The target was a bacterial probable S-methyl-5'-thioinosine phosphorylase.

Target sequence: MLGVIGGTGLSQIKGFEPAGHNHVATPFCETKIEVELLQHRGCKIAFLRRHGGKHTIPPHKVNYQANIWALHKLGVDKIVGVNAVGSINEKLVPGCLAVPDQIIDYTHGRAATYFEETLKTVVHIDFTRPFAETLRLALLDSANITNVKSSDNRLVMNGGVYGCTQGPRLETAAEVNKYKRDGCDLLGMTAMPEAVLARELQIDYALLALSVNWAAGQFEGEISMDDISKVVGNSKDFVTDLLRALVEKYGEC

Starting minibinder sequence: VKLNKKQKKFLKEFKKKYPRFMPFDDPNPAANRALMRGVGGILKKRYGEDGKKIHEYLEDEYDKRNQ

A model of the two together, with the target as the first chain:
């Protein structure tokens, strides 16, 4: 079953029918994790709100271990993470999307493994390619399908390096210049440890990144939350159309 | 690892409270290891050093079963 983790810019998915509501117990927090079951043309998906039902959990306080575990317990074996990003790459104009193929992790203090040093063996996983290539290709094809059917055409960049920053503050212009020199194409706050925890449970993971602003100092002026909200509002239908196309062509029904 | 009477009582209490986390029978071995780690955290929080001993016991029993 496909799971979708919604973040900033995707707190609900229009065009899917309700198919249930689950409260999943996990060993990683005392409260149950809310997961919405949705369907489209008889194909079920699991939808999880990364920042909680009221969007009140900041990126560094999200319980990624509980979220990925809960999706696993519901039979999810493929996850699409949806998040808002700030662009460094000049081709990734705000309102456009990316399907990144690499990560640089700048986060700290997050519970980033299920396999803490505990009793008998240290676990090392391969993370050379942090995203599942088959799922990335399915997202890119679904983006193409959506662009063919829609008057609202958008660039969906194949690849790019996601710089995962700690947040919750946005980056300084000097920090962005450093990340650009490191090879980052886009910046967000939530791909790690989400991607690595999915890999640890052998769940295919890929990211659909919506550019909502230029990263600090890359264009004139300060970052406006009103402008970000406008881009999100104008982009939500494209994102949901893309996810419907993904489910229609690649969904297990 | 062997449990004393107090630790056996705590384990019985734990199994009643969290029946879905036992007996570590997920078909995905990575998920069983993740569950064991999460269970260890709960045991330590609830029972302290007795919880750590219970966790060692559960891991030993799991390893024996899967050899």
């Amino acid at each position: 079953m496909l799971g979708v983790i919604g973040g900033t810019g995707l707190s609900q998915i229009k065009g899917f029918e309700p198919a249930g509501h689950n409260h999943v117990a996990t060993p990683f927090c005392e409260t149950k994790i809310e997961v919405e079951l949705l369907q489209h043309r008889g194909c079920k998906i699991a939808f999880l709100r990364r920042h909680g039902g009221k969007h009140t959990i900041p990126p560094h306080k999200v319980n990624y271990q509980a979220n990925i575990w809960a999706l696993h317990k519901l039979g999810v074996d493929k996850i699409v993470g949806v998040n808002a990003v700030g662009s460094i790459n000049e081709k990734l104009v705000p309102g456009c999307l990316a399907v990144p193929d690499q990560i640089i992790d700048y986060t700290h203090g997050r519970a980033a493994t299920y396999f803490e040093e505990t009793l008998k063996t240290v676990v090392h996983i391969d993370f050379t390619r942090p995203f599942a290539e088959t799922l990335r290709l399915a997202l890119l094809d679904s983006a193409n399908i959506t662009n063919v059917k829609s008057s609202d055409n958008r660039l969906v960049m194949n690849g790019g390096v996601y710089g995962c920053t700690q947040g919750p503050r946005l980056e300084t212009a000097a920090e962005v210049n450093k990340y650009k020199r490191d090879g980052c194409d886009l910046l967000g706050m939530t791909a790690m440890p989400e991607a690595v925890l999915a890999r640890e449970l052998q769940i295919d993971y890929a990211l659909l990144a919506l550019s909502v602003n230029w990263a600090a100092g890359q264009f004139e002026g300060e970052i406006s939350m009103d402008d970000i909200s406008k881009v999100v509002g104008n982009s939500k239908d494209f994102v949901t159309d893309l996810l419907r196309a993904l489910v229609e062509k690649y969904g297990e029904c | 690892v062997k449990l004393n009477k107090k630790q056996k009582k705590f384990l019985k209490e734990f199994k009643k409270k969290y029946p879905r986390f036992m007996p570590f029978d997920d078909p995905n071995p990575a998920a069983n290891r993740a569950l064991m780690r999460g269970v260890g955290g709960i045991l330590k929080k609830r029972y302290g050093e007795d919880g750590k001993k219970i966790h060692e016991y559960l891991e030993d029993e799991y390893d024996k079963r899967n050899q």

All structures and outcomes here were predicted rather than measured, so real binding may differ.

## Design 1: p.Arg37Ser

Arg37, in the binder's second helix, rested against target Thr118. With p.Arg37Ser, the binder was predicted to grip the target far better, and this became the parent sequence. Ser37 hydrogen-bonded to the backbone of target Tyr114, Glu116 and Glu117, while binder Ala30 and His55 gained contacts. A small hydroxyl side chain probably fitted closer to this target loop than arginine could.

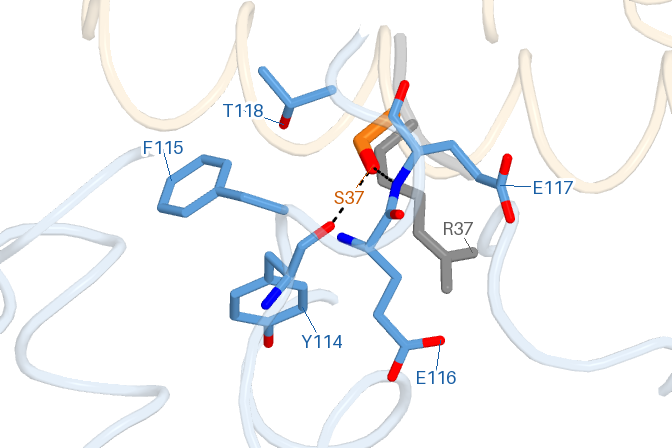
p.Arg37Ser beside target Tyr114 to Thr118, with the old side chain gray, the new one orange and target residues blue. In every panel, a dashed line is a polar contact in that particular model; some don't hold up in repeat predictions, and the text doesn't count them.

## Design 2: p.Phe21Ser

Phe21, in a binder loop, lay across target Ala25, Thr26 and Pro27. When p.Phe21Ser was introduced, predicted binding weakened, and the parent sequence stayed. Serine only grazed Pro27, and binder Arg33 and Ser37 lost some packing. This patch seemed to need a large nonpolar partner.

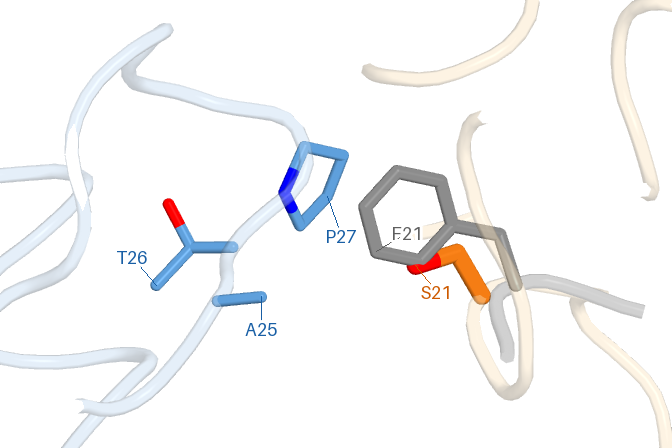
p.Phe21Ser beside target Ala25, Thr26 and Pro27.

## Design 3: p.Leu35Thr and p.Ile42Leu

In the second helix, binder Leu35 touched target Pro27 and Trp69, and Ile42 also met Pro27. Together, p.Leu35Thr and p.Ile42Leu were favorable for modelled binding, and both entered the parent sequence. Thr35 hydrogen-bonded to Trp69, which also gained contact with binder Phe21, while Leu42 only brushed Pro27. The new hydrogen bond may have helped, but neither substitution was tested alone.

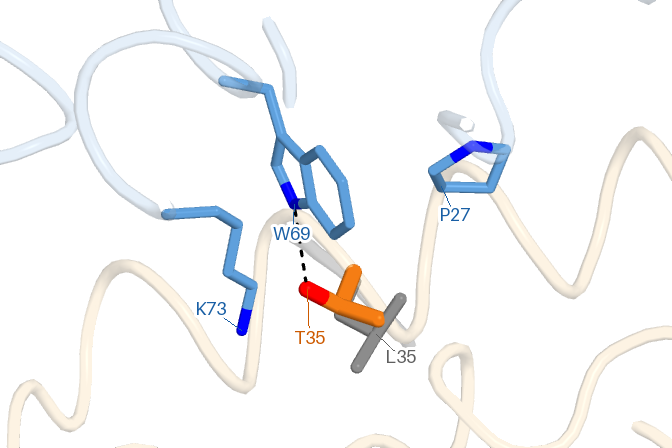
p.Leu35Thr with target Pro27, Trp69 and Lys73.

## Design 4: p.Ala34Thr and p.Asp60Glu

Binder Ala34, in the second helix, sat against target Tyr114, and Asp60, in the third, formed a salt bridge with target Lys120. With p.Ala34Thr and p.Asp60Glu, the expected grip was worse, and neither was kept. Thr34 additionally reached target Phe115 and Leu201, but Glu60 had no lasting contact. Crowding at position 34 or the lost charge pair could have been responsible.

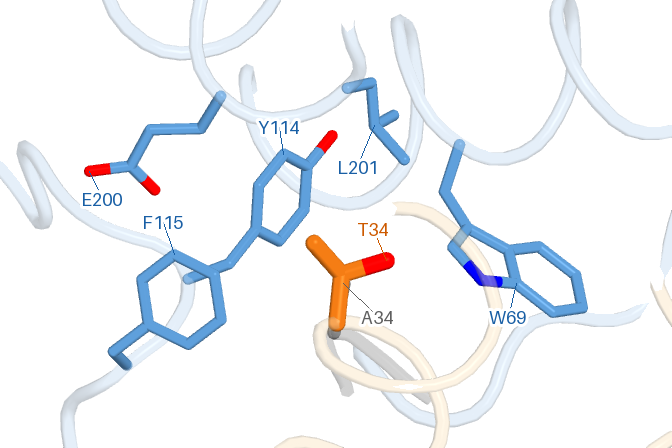
p.Ala34Thr with target residues including Tyr114, Phe115 and Leu201.

## Design 5: p.Phe21Leu

Binder Phe21 now covered target Trp69 as well as Ala25, Thr26 and Pro27. Introducing p.Phe21Leu weakened computed binding, so phenylalanine stayed. Leucine lost Ala25 but held the other partners. Taken with the serine result, this suggested that the ring's breadth mattered as well as its hydrophobicity.

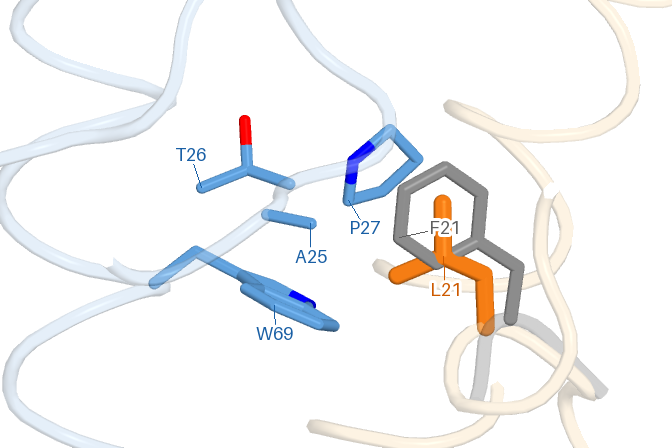
p.Phe21Leu with target Ala25, Thr26, Pro27 and Trp69.

## Design 6: p.Asp26Gln

Asp26, in the binder's loop, leaned on and hydrogen-bonded to target His72 and formed a salt bridge with target Lys73. The predicted effect of p.Asp26Gln was unfavorable, and it was dropped. Glutamine preserved the hydrogen bond, but its neutral amide could not form the salt bridge, which likely explained the decline.

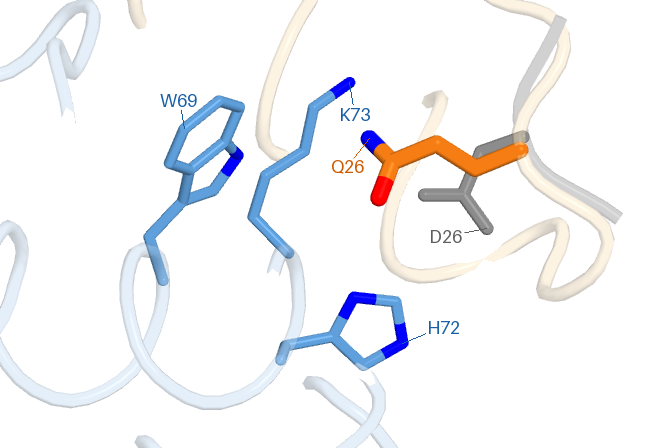
p.Asp26Gln near target Trp69, His72 and Lys73.

## Design 7: p.Lys15Ile

Lys15, in the binder's first helix, had no consistent contact with the target. With p.Lys15Ile, the modelled grip was about the same, and the parent sequence was retained. Isoleucine found no partner either, as would be expected for a position outside the interface.

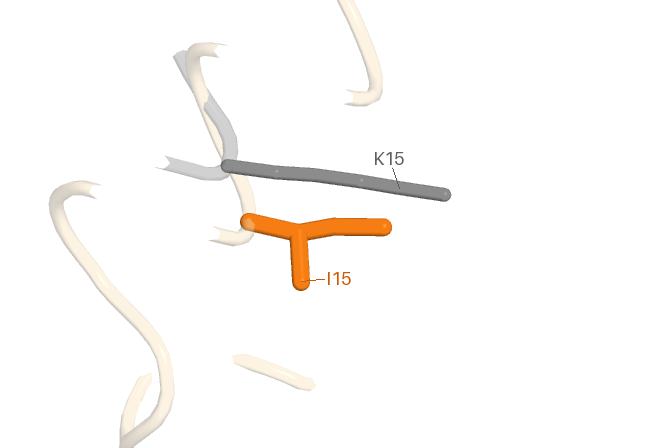
p.Lys15Ile, with no target residue near enough to draw.

## Design 8: p.Ser37Arg

Binder Ser37 was hydrogen-bonded to the backbone of target Tyr114, Glu116 and Glu117. When p.Ser37Arg restored the starting residue, predicted binding weakened, so serine stayed. Arginine lay against target Glu116 and Thr118 without those bonds, supporting the idea that this loop suited a short polar side chain.

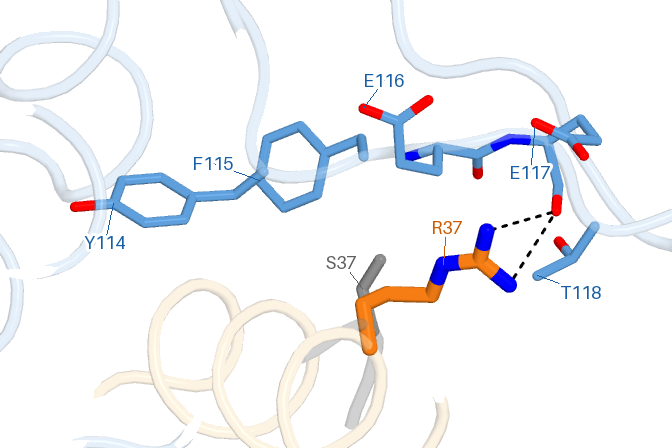
p.Ser37Arg beside target Tyr114 to Thr118.

## Design 9: p.Arg33Lys

Arg33, in the binder's second helix, rested on target Phe115. The computed effect of p.Arg33Lys on binding was neutral, and it was not carried forward. Lysine made the same contact, presumably because both residues offer an aromatic ring a long aliphatic stem.

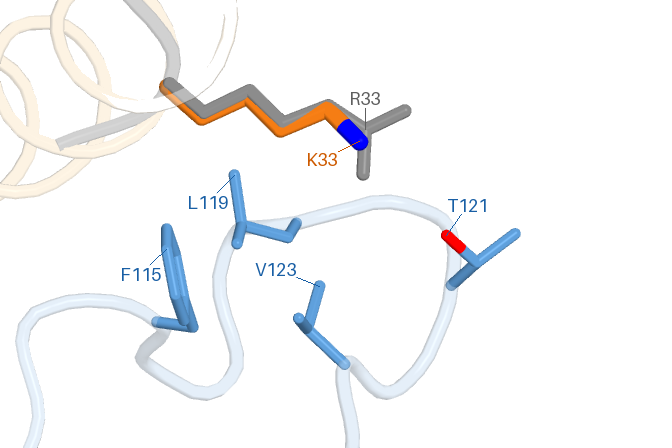
p.Arg33Lys with target Phe115, Leu119, Thr121 and Val123.

## Design 10: p.Asp26Asn

Binder Asp26 engaged both His72 and Lys73 on the target. With p.Asp26Asn, the binder was predicted to hold on far worse, and aspartate stayed. Asparagine lost the salt bridge and hydrogen bond, and binder Asn28 and Ala31 no longer lay against His72. Since the side chain's size hardly changed, charge was the likely issue. The longer glutamine may have suffered less because it still bonded to His72.

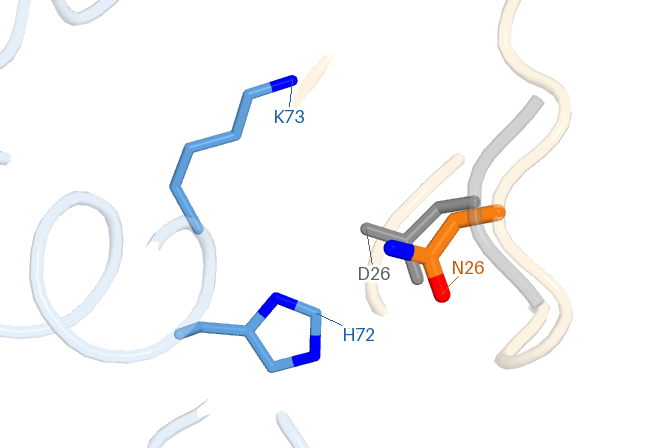
p.Asp26Asn beside target His72 and Lys73.

## Design 11: p.Asp26Glu and p.Lys45Leu

Binder Asp26 paired with target Lys73, and Lys45, in the second helix, paired with target Glu30. Introducing p.Asp26Glu and p.Lys45Leu reduced expected binding, and both were discarded. Glu26 kept the aspartate's interactions, but Leu45 only skimmed Glu30, and binder Asn28 lost its packing against target His72. The cost of the missing salt bridge could not be separated from that of the longer acid.

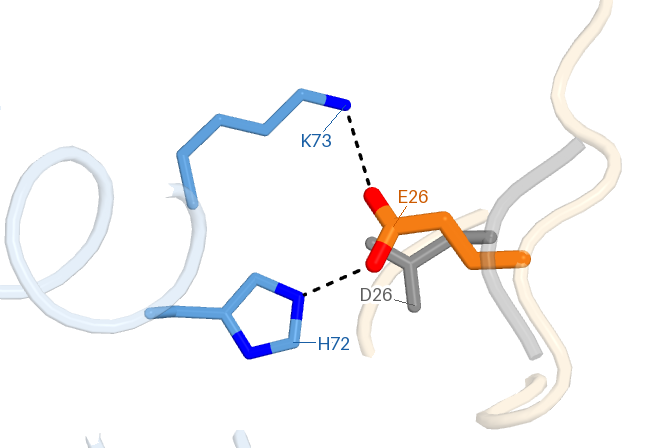
p.Asp26Glu beside target His72 and Lys73.

## Design 12: p.Ala30Asp and p.Asp60Thr

Binder Ala30, in the second helix, lightly touched target Phe115, Glu200, Leu201 and Gln202, while Asp60 paired with target Lys120. The combination of p.Ala30Asp and p.Asp60Thr was unfavorable for predicted binding and was not kept. Asp30 hydrogen-bonded to Gln202, but Thr60 lost the salt bridge. That loss, or placing an acid near Glu200, may have outweighed the new bond.

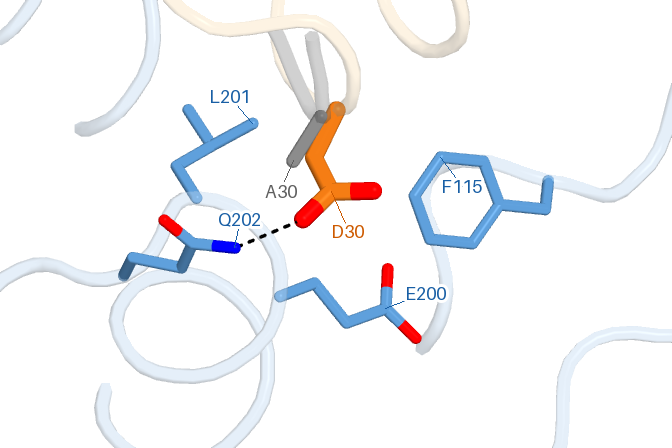
p.Ala30Asp with target Phe115, Glu200, Leu201 and Gln202.

## Design 13: p.His55Ser

His55, in the binder's third helix, sat against target Glu117 and Leu119. With p.His55Ser, the computed grip was about the same, and histidine stayed. Serine had no stable contact, and binder Asp63 lost its salt bridge to target Lys120. Possibly in compensation, binder Ser37 reached Leu119 and binder Glu59 hydrogen-bonded to the Lys120 backbone.

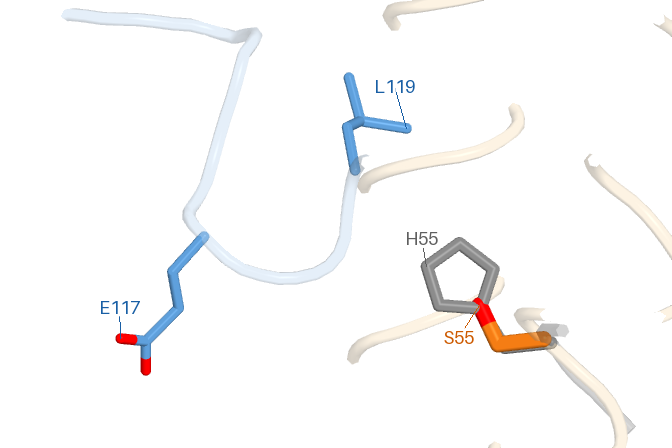
p.His55Ser near target Glu117 and Leu119.

## Design 14: p.Asn28Phe

Asn28, in the binder's loop, touched target His72 and hydrogen-bonded to the backbone of target Leu201. When p.Asn28Phe was introduced, modelled binding weakened, so asparagine remained. The ring still met His72 but had no polar group to offer the backbone, which probably accounted for the drop.

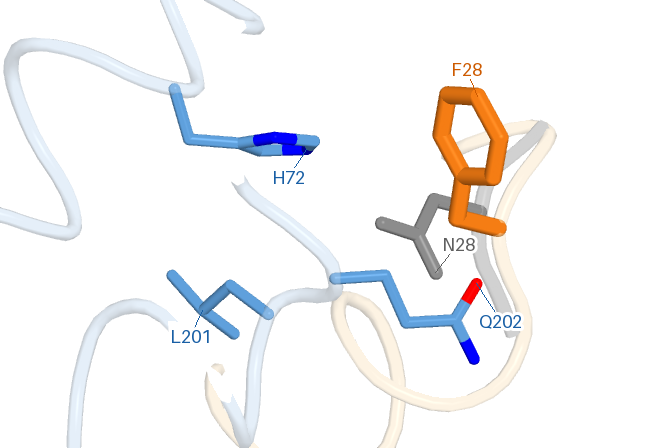
p.Asn28Phe with target His72, Leu201 and Gln202.

## Design 15: p.Leu42Phe

Leu42, in the binder's second helix, made only glancing contact with target Pro27. The predicted effect of p.Leu42Phe was favorable, and it joined the parent sequence. Phe42 and binder Val39 both settled against Pro27, and binder Arg33 gained a hydrogen bond to target Thr121. Aromatic rings often stack well on proline, so fuller coverage of Pro27 was a plausible cause.

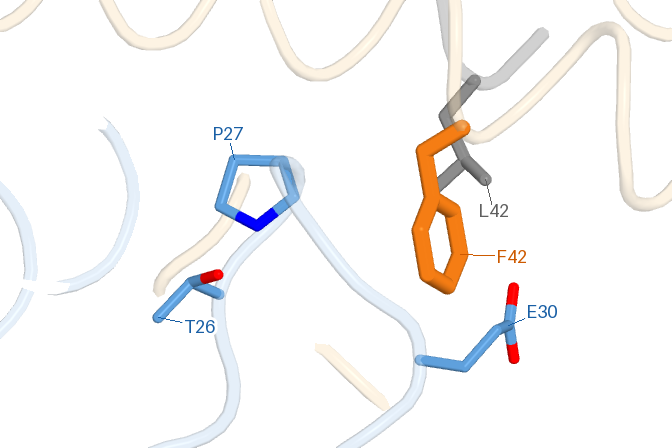
p.Leu42Phe with target Thr26, Pro27 and Glu30.

## Design 16: p.His55Ser alongside Phe42

In the new parent sequence, binder His55 only brushed target Thr118. With p.His55Ser, the expected grip was worse this time, and histidine again stayed. Serine grazed target Leu119, binder Thr35 gained packing against target Trp69, and binder Asp60 paired with target Lys120. These contacts did not explain the decline, but the substitution's effect appeared to depend on its background.

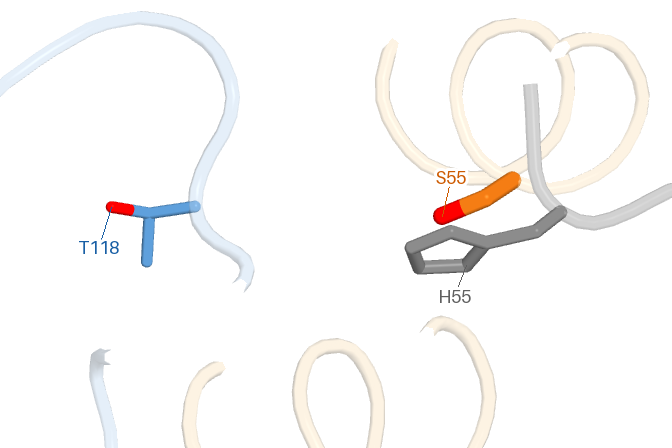
p.His55Ser near target Thr118.

## Design 17: p.Ala31Tyr

Ala31, in the binder's second helix, rested against target His72. Introducing p.Ala31Tyr weakened predicted binding, and it was not kept. Tyrosine hydrogen-bonded to target Trp69 and touched His72, Lys73 and Leu201. However, binder Asp26 lost its salt bridge to Lys73, and binder Arg33 its hydrogen bond to target Thr121. The bulky ring probably displaced interactions worth more than those it added.

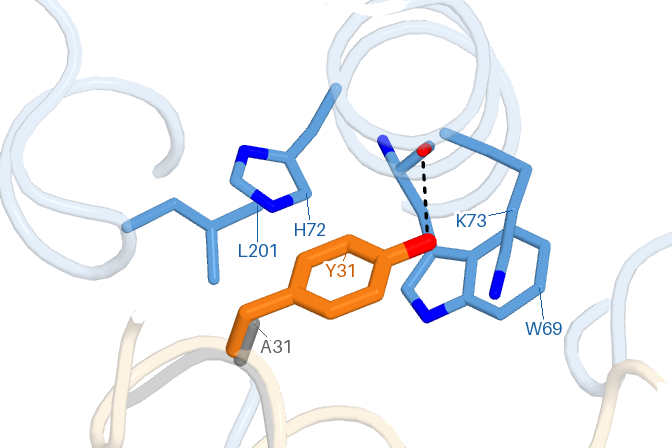
p.Ala31Tyr with target Trp69, His72, Lys73 and Leu201.

## What the predictions favored

Design 15 was the best overall, carrying p.Leu35Thr, p.Arg37Ser and p.Ile42Phe relative to the start. It was predicted to bind far better than the starting design, with a confidently modelled interface.

Final sequence: VKLNKKQKKFLKEFKKKYPRFMPFDDPNPAANRATMSGVGGFLKKRYGEDGKKIHEYLEDEYDKRNQ

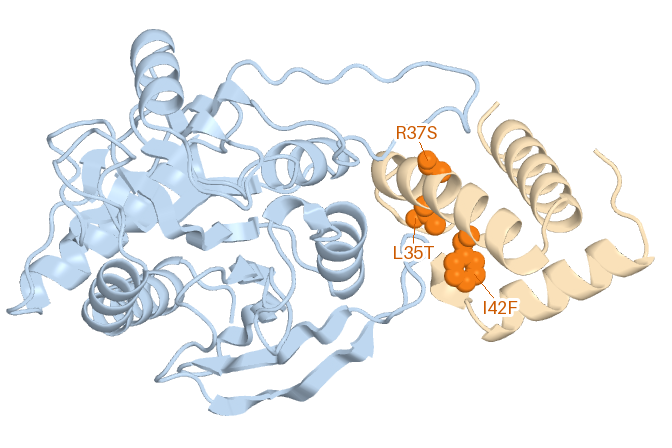
The final complex, with the target pale blue, the binder pale orange and side chains that differ from the start as orange spheres.

Around target Pro27, the predictions favored aromatic coverage, with phenylalanine ahead of leucine at binder positions 21 and 42. Beside target His72 and Lys73, they favored aspartate at binder position 26 and a small residue at 31. Target backbone groups suited short polar side chains, with binder Ser37 bonding to Tyr114 and binder Asn28 to Leu201. Binder Thr35 offered target Trp69 a hydrogen bond, although its benefit was seen only in a pair of substitutions, and either arginine or lysine at 33 served against target Phe115.

The changes to avoid in the binder, by these predictions, were neutral amides at 26, arginine at 37, smaller residues at 21 and large rings at 28 or 31. Keeping His55 was the safer choice, while the evidence against changing positions 30, 34, 45 and 60 came only from paired substitutions. Added contacts tended not to pay when an existing salt bridge was lost along the way.